# Recognition of a mitomycin resistance protein by a nanobody

The target is a bacterial mitomycin resistance protein, or possibly one domain of it. The binder is a nanobody (VHH) of 115 residues, modelled against a site formed by helices and loops.

Target sequence: MKTPDRKTVSQLEQLPNIGPAMGKDLRLLDIHHPRQLIGKDPFTLYSELCTLTKTRHDPCVIDVFMSVIHFMEGGEARPWWTFTDERKKRTGN

Starting nanobody: QLQLVESGGGLVQAGGSMRLSCAASRNIEDYLVGWHRQAPGKQRELVAKILKEVTLYADSVKGRFTISRDNTKNTVYLQMNSLKVEDTAVYYCAALDIDTLENYWGQGTQVTVSS

Predicted structure:
Amino acid sequence: MKTPDRKTVSQLEQLPNIGPAMGKDLRLLDIHHPRQLIGKDPFTLYSELCTLTKTRHDPCVIDVFMSVIHFMEGGEARPWWTFTDERKKRTGN
Amino acid sequence: QLQLVESGGGLVQAGGSMRLSCAASRNIEDYLVGWHRQAPGKQRELVAKILKEVTLYADSVKGRFTISRDNTKNTVYLQMNSLKVEDTAVYYCAALDIDTLENYWGQGTQVTVSS
């Protein structure tokens, strides 16, 4: 897993847990710079992504969004699966 | 450089209300400000955050807690209503400068909800 410096990241794919596919998804959501993640709600991003692509994405996508928002808001870089329990508390699944 | 001082914590009965304040040493209009909490043996969790006019709440506190700011006093508030024993925690104020990405934390204030 990447452990970038939050203050110097300028490309989406420099973020923890973000590869080319997730980078494309974020750009569909009109997110082009890591700083744009500050203040976002990972569940809202997921819902918008599903709507835009007309696809019900794997719930782990929420965990990935949680991880990068956490990171940009001052948290540690963590593997996305460490957010799964938090997601289940909010959604029951 | 930025100092945050939490106040307003203490002991309260379940069902009661309490207001926390986070006073900043300077203007925080361009900061993402959040209240976090940590109960014994648990991970610190976001409770509420505010950036400009946009607020977001943890599901466990929606409808009961309200975050607000008064930029003229450089202060962010957390109004906590209908308190439950599970709200017992140390509450921390955090502010992230959206320009420099510097992150600042207060010392924490204890909130104890008794049944």

Numbering runs sequentially along each chain and follows no antibody convention. All structures and outcomes described here are predictions from a model, and none has been measured.

The site combines the target's basic R6, K7 and R35, a loop from I38 to D41, and helical M72, E73 and R90. In the starting nanobody, L32 of CDR1 and L96 of CDR3 rest against target I38 and E73. K49 of CDR2 forms a salt bridge with target E73, while CDR3 residues 98 to 102 reach the basic patch.

## 1. L51->V, L96->F, L101->I and N103->F

Together, L51->V, L96->F, L101->I and N103->F are expected to reduce affinity sharply. Originally, L96 lies against target I38 and E73, and L101 against target R6, K7 and R35, while L51 and N103 only graze the surface. The variant has no reliable binding geometry. Altered side-chain shapes may spoil the fit, but no single substitution can be blamed.

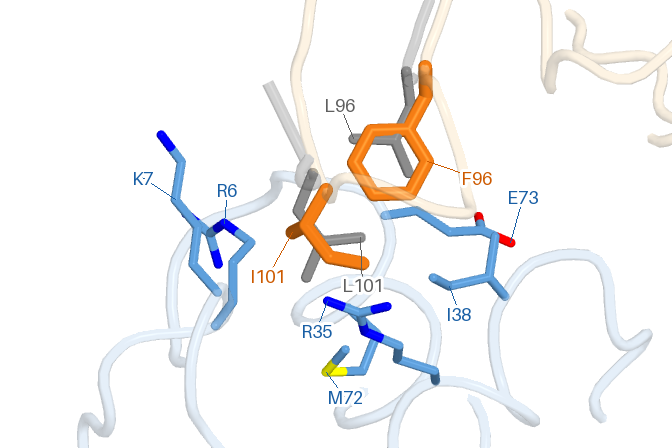
L101->I and L96->F beside target R6, K7, R35, I38 and E73, with old side chains gray, new ones orange and target residues blue. Dashes in these pictures mark polar contacts in a single prediction; the discussion ignores those that don't recur across predictions.

## 2. V33->A, T55->P, L96->F and N103->D

With V33->A, T55->P, L96->F and N103->D, the nanobody is less likely to bind, by the model. V33 and T55 have no lasting contacts to lose. Phenylalanine adds bulk, and aspartate a like charge, near target E73. Either could interfere, although the variant cannot be placed with confidence.

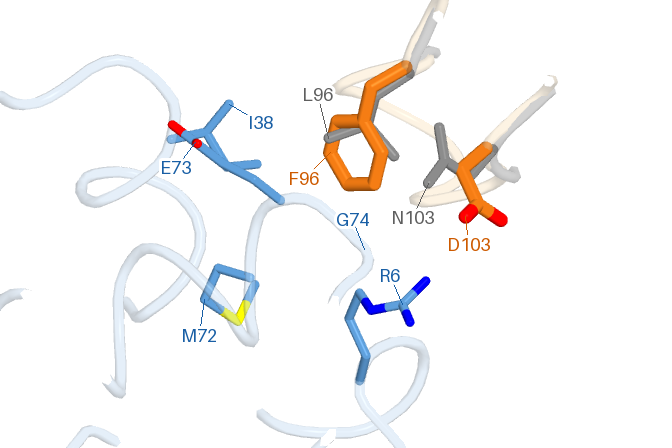
L96->F and N103->D near target R6, I38, E73 and G74.

## 3. L96->R and D99->T

The pair L96->R and D99->T is predicted to be severely damaging. Beforehand, L96 covers target I38 and E73, and the backbone of D99 hydrogen-bonds to target R35. No dependable complex emerges afterwards. Arginine could in principle pair with target E73, but its length and charge may suit neighbouring I38 poorly.

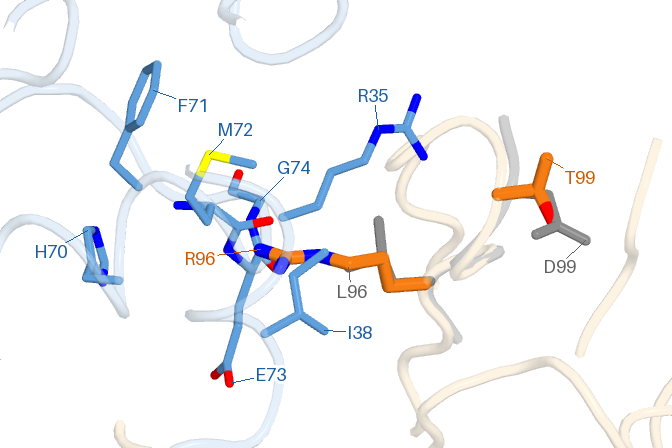
L96->R and D99->T overlaid on the earlier pose, with target R35, I38 and E73.

## 4. L56->N

The CDR2 substitution L56->N is expected to enhance affinity. Both side chains lie against target D41, but a small polar amide is plausibly a better neighbour for a carboxylate than leucine is. Framework K62 also ceases to sit near the like charge of target R90. This variant becomes the best design so far.

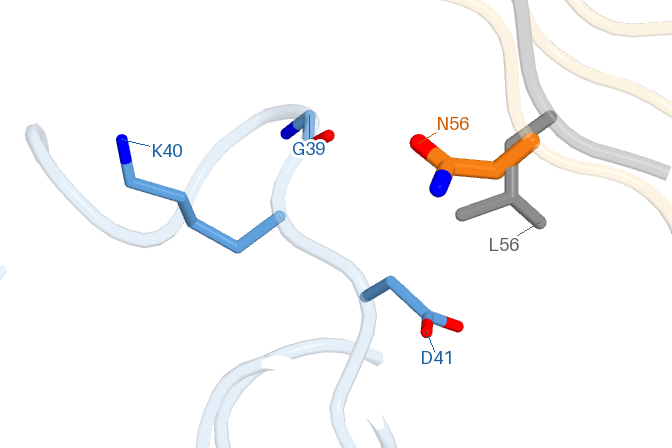
L56->N beside target G39, K40 and D41.

## 5. L32->R and L96->Y

Combining L32->R with L96->Y makes binding far less likely, by the model. Both leucines originally meet target I38 and E73, and their replacements yield no credible docking arrangement. This shared patch may lack room for larger, more polar groups.

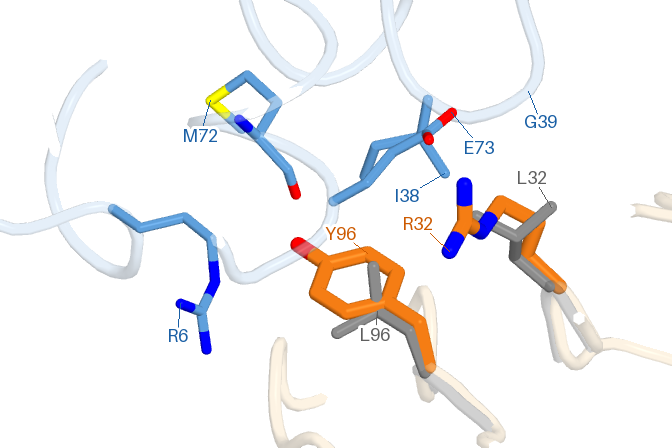
L96->Y and L32->R overlaid on the earlier pose, with target I38, M72 and E73.

## 6. N56->W and T100->W

With N56->W and T100->W, the modelled interface deteriorates. W56 keeps the contact with target D41 and adds a hydrogen bond to it, while W100, like threonine, only brushes target K7. However, binder L51 loses its packing against target I38. The new bond may not repay the disturbance from the added bulk.

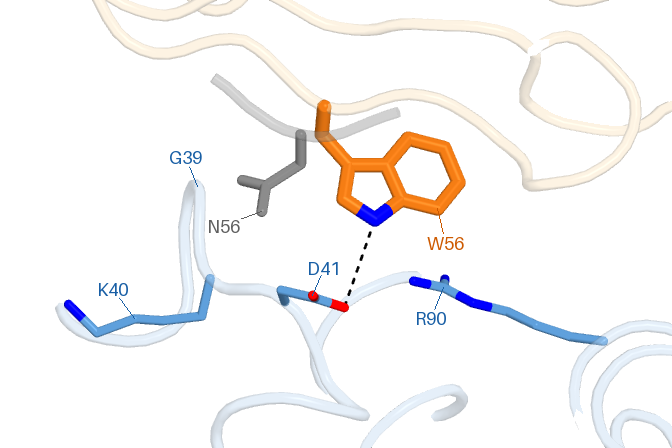
N56->W with target G39, K40, D41 and R90.

## 7. I98->T and L101->W

The CDR3 substitutions I98->T and L101->W are predicted to be advantageous. T98 retains the backbone hydrogen bond to target R35 and now touches target I38. W101 still lies against target R6, K7 and R35, but gives up a backbone bond to R6 while reaching target M72 and hydrogen-bonding to its backbone. An indole offers both a broad face and an NH donor, which may explain the fit.

Elsewhere, N56 gains a hydrogen bond to the backbone of target G39, and D99 a salt bridge with target R35, while binder K49, D59 and L96 lose some packing. Both substitutions are carried forward, their separate contributions unresolved.

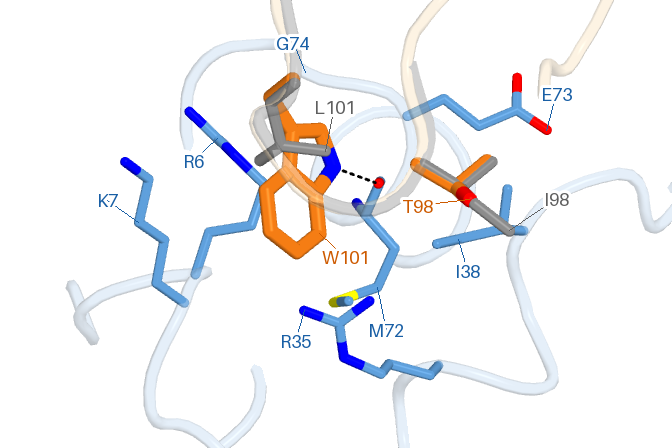
L101->W and I98->T near target R6, K7, R35, I38 and M72, with the old binder overlaid on the new pose.

## 8. T98->A, D99->Y, T100->Q and W101->L

The set T98->A, D99->Y, T100->Q and W101->L is expected to reduce affinity. A98 and Q100 preserve their predecessors' contacts, but Y99 trades the salt bridge with target R35 for a backbone hydrogen bond, and L101 falls short of target M72. N56 also loses its bond to target G39. Salt bridges gained with target K7 and R90 apparently do not compensate.

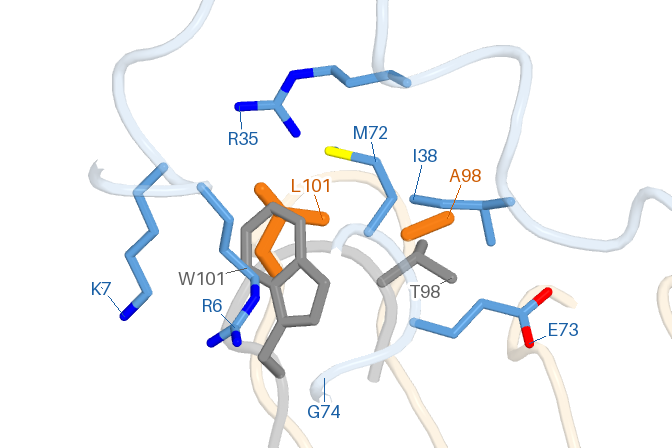
W101->L and T98->A with target R6, K7, R35, I38 and M72.

## 9. K49->E and L51->I

A variant carrying K49->E and L51->I is much less likely to bind, by the model. K49 normally touches target G39, hydrogen-bonds to the backbone of target K40 and pairs with target E73, while L51 meets target I38. The variant's placement is uncertain. Repulsion from target E73 is a plausible cause, though the charge reversal is not tested alone.

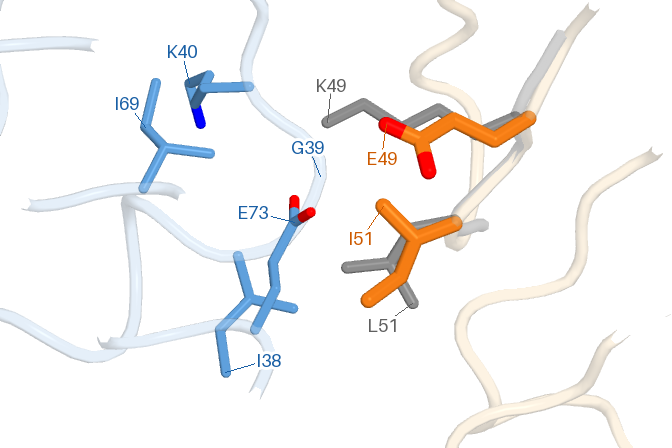
K49->E and L51->I overlaid on the earlier pose, with target I38, G39, K40 and E73.

## 10. D99->E

On its own, D99->E is predicted to be tolerated, with essentially no change. The longer side chain keeps its charge, yet its salt bridge with target R35 fades to a glancing contact, suggesting that this pairing contributes little. The best design so far keeps D99.

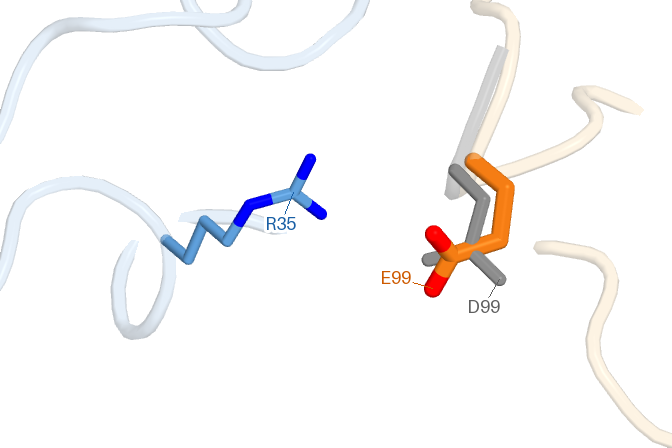
D99->E beside target R35.

## 11. K52->E

The single substitution K52->E is expected to reduce affinity greatly. K52 has no persistent partner on the target, and the variant gives no trustworthy complex, so contacts do not explain the result. Longer-range electrostatics or the conformation of CDR2 may be involved.

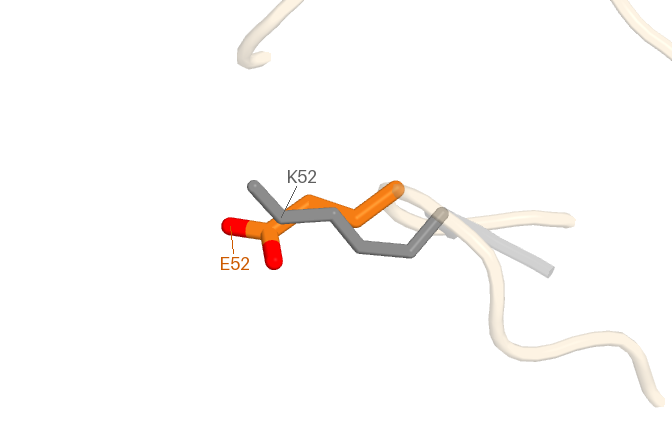
K52->E, with no target residue near enough to be drawn.

## 12. E53->D

With E53->D, expected affinity is about unchanged. Neither acid engages the target steadily, so shortening the side chain while keeping its charge probably disturbs little. E53 is retained.

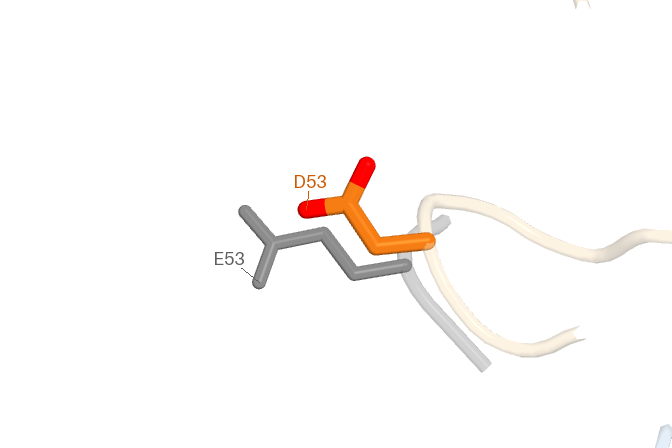
E53->D, with no target residue within drawing range.

## 13. N56->I, L96->F, T98->V and W101->L

Under N56->I, L96->F, T98->V and W101->L, the modelled interface deteriorates markedly. F96 spreads from target E73 onto I38, M72 and G74, and V98 keeps threonine's contacts. However, I56 loses the hydrogen bond to target G39, L101 loses target M72, and L51 leaves target I38. Wider packing and contacts gained elsewhere seem unable to offset these losses.

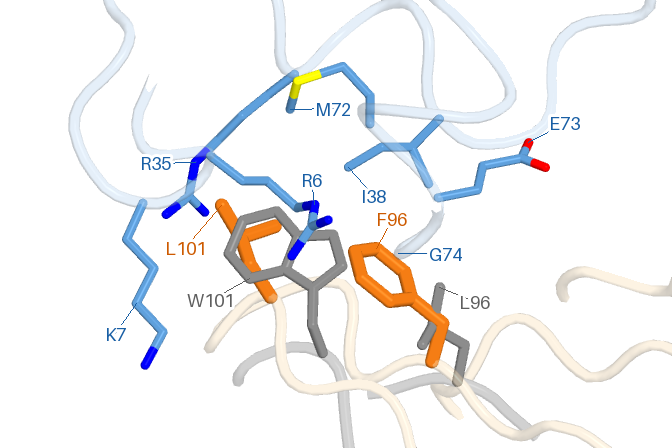
W101->L and L96->F among target R6, R35, I38, M72, E73 and G74.

## 14. L32->I, T98->F, D99->A and W101->F

The combination of L32->I, T98->F, D99->A and W101->F is predicted to be highly damaging. The replaced residues span target R6, K7, R35, I38, M72 and E73, and the new ones cannot be positioned reliably. F101 lacks the indole's hydrogen-bond donor and F98 may crowd its site, but these effects cannot be separated.

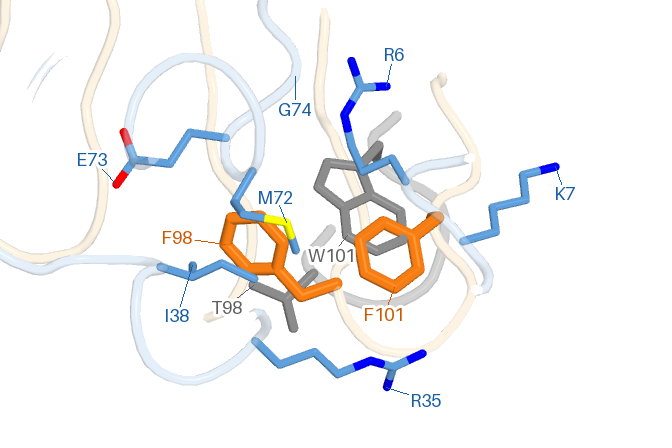
W101->F and T98->F near target R6, K7, R35, I38 and M72.

## 15. L51->Y, K52->E, T98->V and W101->L

Introducing L51->Y, K52->E, T98->V and W101->L is expected to reduce affinity steeply. No convincing arrangement replaces the earlier contacts with target R35, I38 and M72. Because K52->E alone produces a large predicted loss, this variant says little about the other substitutions.

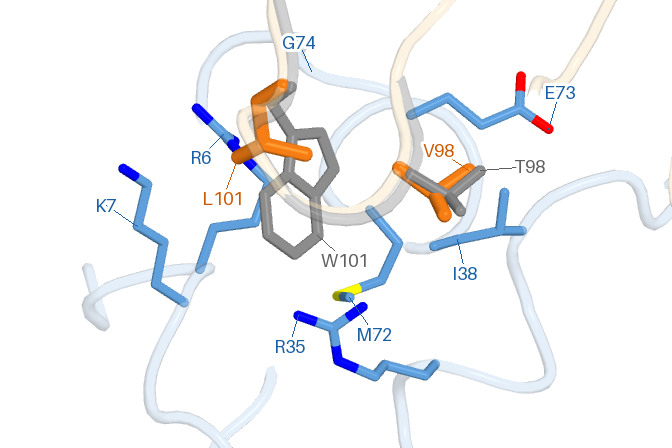
W101->L and T98->V overlaid on the earlier pose, with target R6, K7, R35, I38 and M72.

## 16. N56->L, L96->F, T98->V and W101->L

With N56->L, L96->F, T98->V and W101->L, the model makes binding far less likely. As in variant 13, the side chains that hydrogen-bond to the backbones of target G39 and M72 are removed, and binder position 96 is enlarged. The causes may be shared, although here the bound geometry remains unresolved.

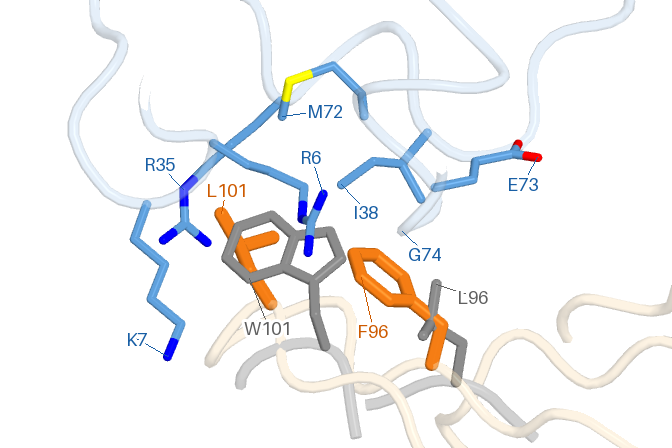
W101->L and L96->F with target R6, R35, I38, M72 and E73.

## 17. T55->P and W101->L

Pairing T55->P with W101->L is predicted to be damaging. Binder position 55 makes no stable contact in either form. L101 regains its backbone bond to target R6 but relinquishes target M72. L51 and T98 slip off target I38 as L96 returns to it. These changes point to the missing indole, though a proline effect remains possible.

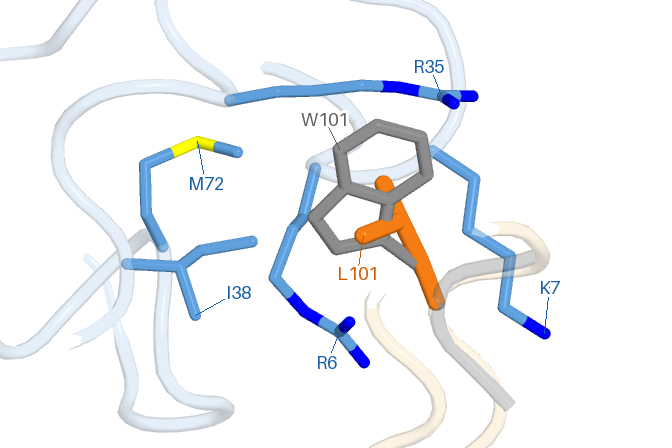
W101->L near target R6, K7, R35, I38 and M72, with the old binder overlaid on the new pose.

## 18. V33->A, L51->Y, V54->T and E102->D

With V33->A, L51->Y, V54->T and E102->D, the modelled interface improves. Y51 extends leucine's contact with target I38 onto G39, where the absence of a side chain may let a ring approach the backbone. T54 merely skims target G39, as valine does, and binder positions 33 and 102 remain without steady partners. Framework D59 regains a salt bridge with target R90, although binder K62 again brings a like charge nearby. Tyrosine is a plausible but unproven source of the gain, and all four substitutions enter the best design so far.

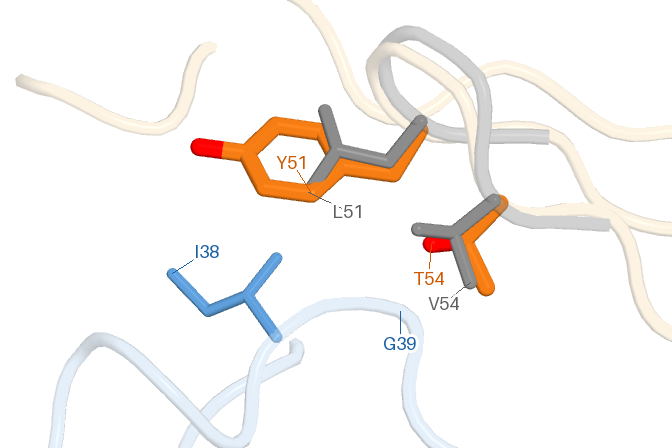
L51->Y and V54->T beside target I38 and G39.

## 19. T55->P and N103->Q

Together, T55->P and N103->Q are expected to enhance affinity. Neither position holds a steady contact before or after, so direct interactions do not explain the gain. Binder K62 no longer lies close to target R90, which may ease repulsion, and proline may stiffen CDR2. Both substitutions are kept.

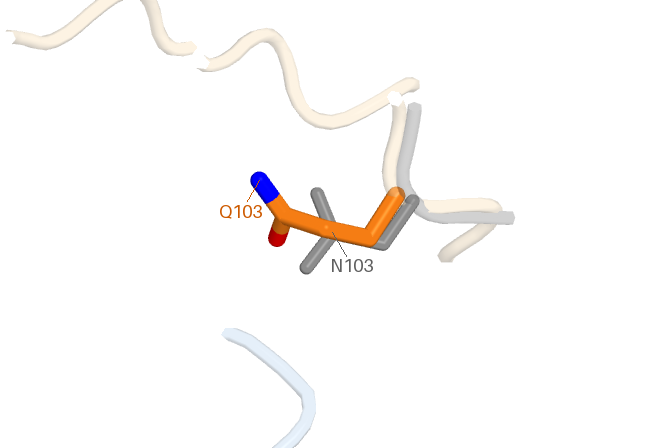
N103->Q, with no target residue close enough to appear.

## What the target asks of a binder

Variant 19 is the best design overall, with a confidently modelled interface and a large predicted advantage over the start. It carries V33->A, L51->Y, V54->T, T55->P, L56->N, I98->T, L101->W, E102->D and N103->Q.

Final nanobody: QLQLVESGGGLVQAGGSMRLSCAASRNIEDYLAGWHRQAPGKQRELVAKIYKETPNYADSVKGRFTISRDNTKNTVYLQMNSLKVEDTAVYYCAALDTDTWDQYWGQGTQVTVSS

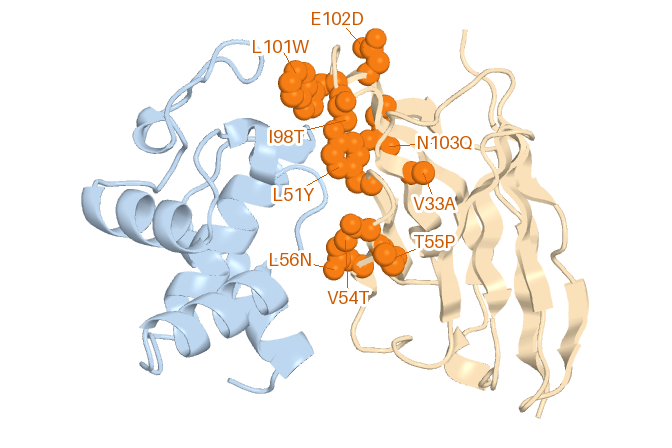
The final complex, with the target pale blue, the binder pale orange and side chains that differ from the start as orange spheres.

In CDR2, the predictions favor positive K49 opposite target E73, aromatic Y51 over target I38 and G39, and small, polar N56 beside target D41 and bonded to the backbone of G39. In CDR3, they favor compact T98 against target I38, its backbone bonded to target R35, and W101, which covers target R6, K7 and M72 and hydrogen-bonds to the backbone of M72. Either acid serves at binder position 99. Leucines at binder positions 32 and 96 complete the interface against target E73.

The predictions disfavor charge reversal at binder K52, despite its lack of steady contacts, and probably at K49. Variants with larger residues at binder position 96, hydrophobic replacements for N56 or smaller replacements for W101 also consistently fare worse, although always alongside other substitutions. Overall, the model appears to favor well-fitted packing joined to hydrogen bonds with the target's backbone over added bulk alone.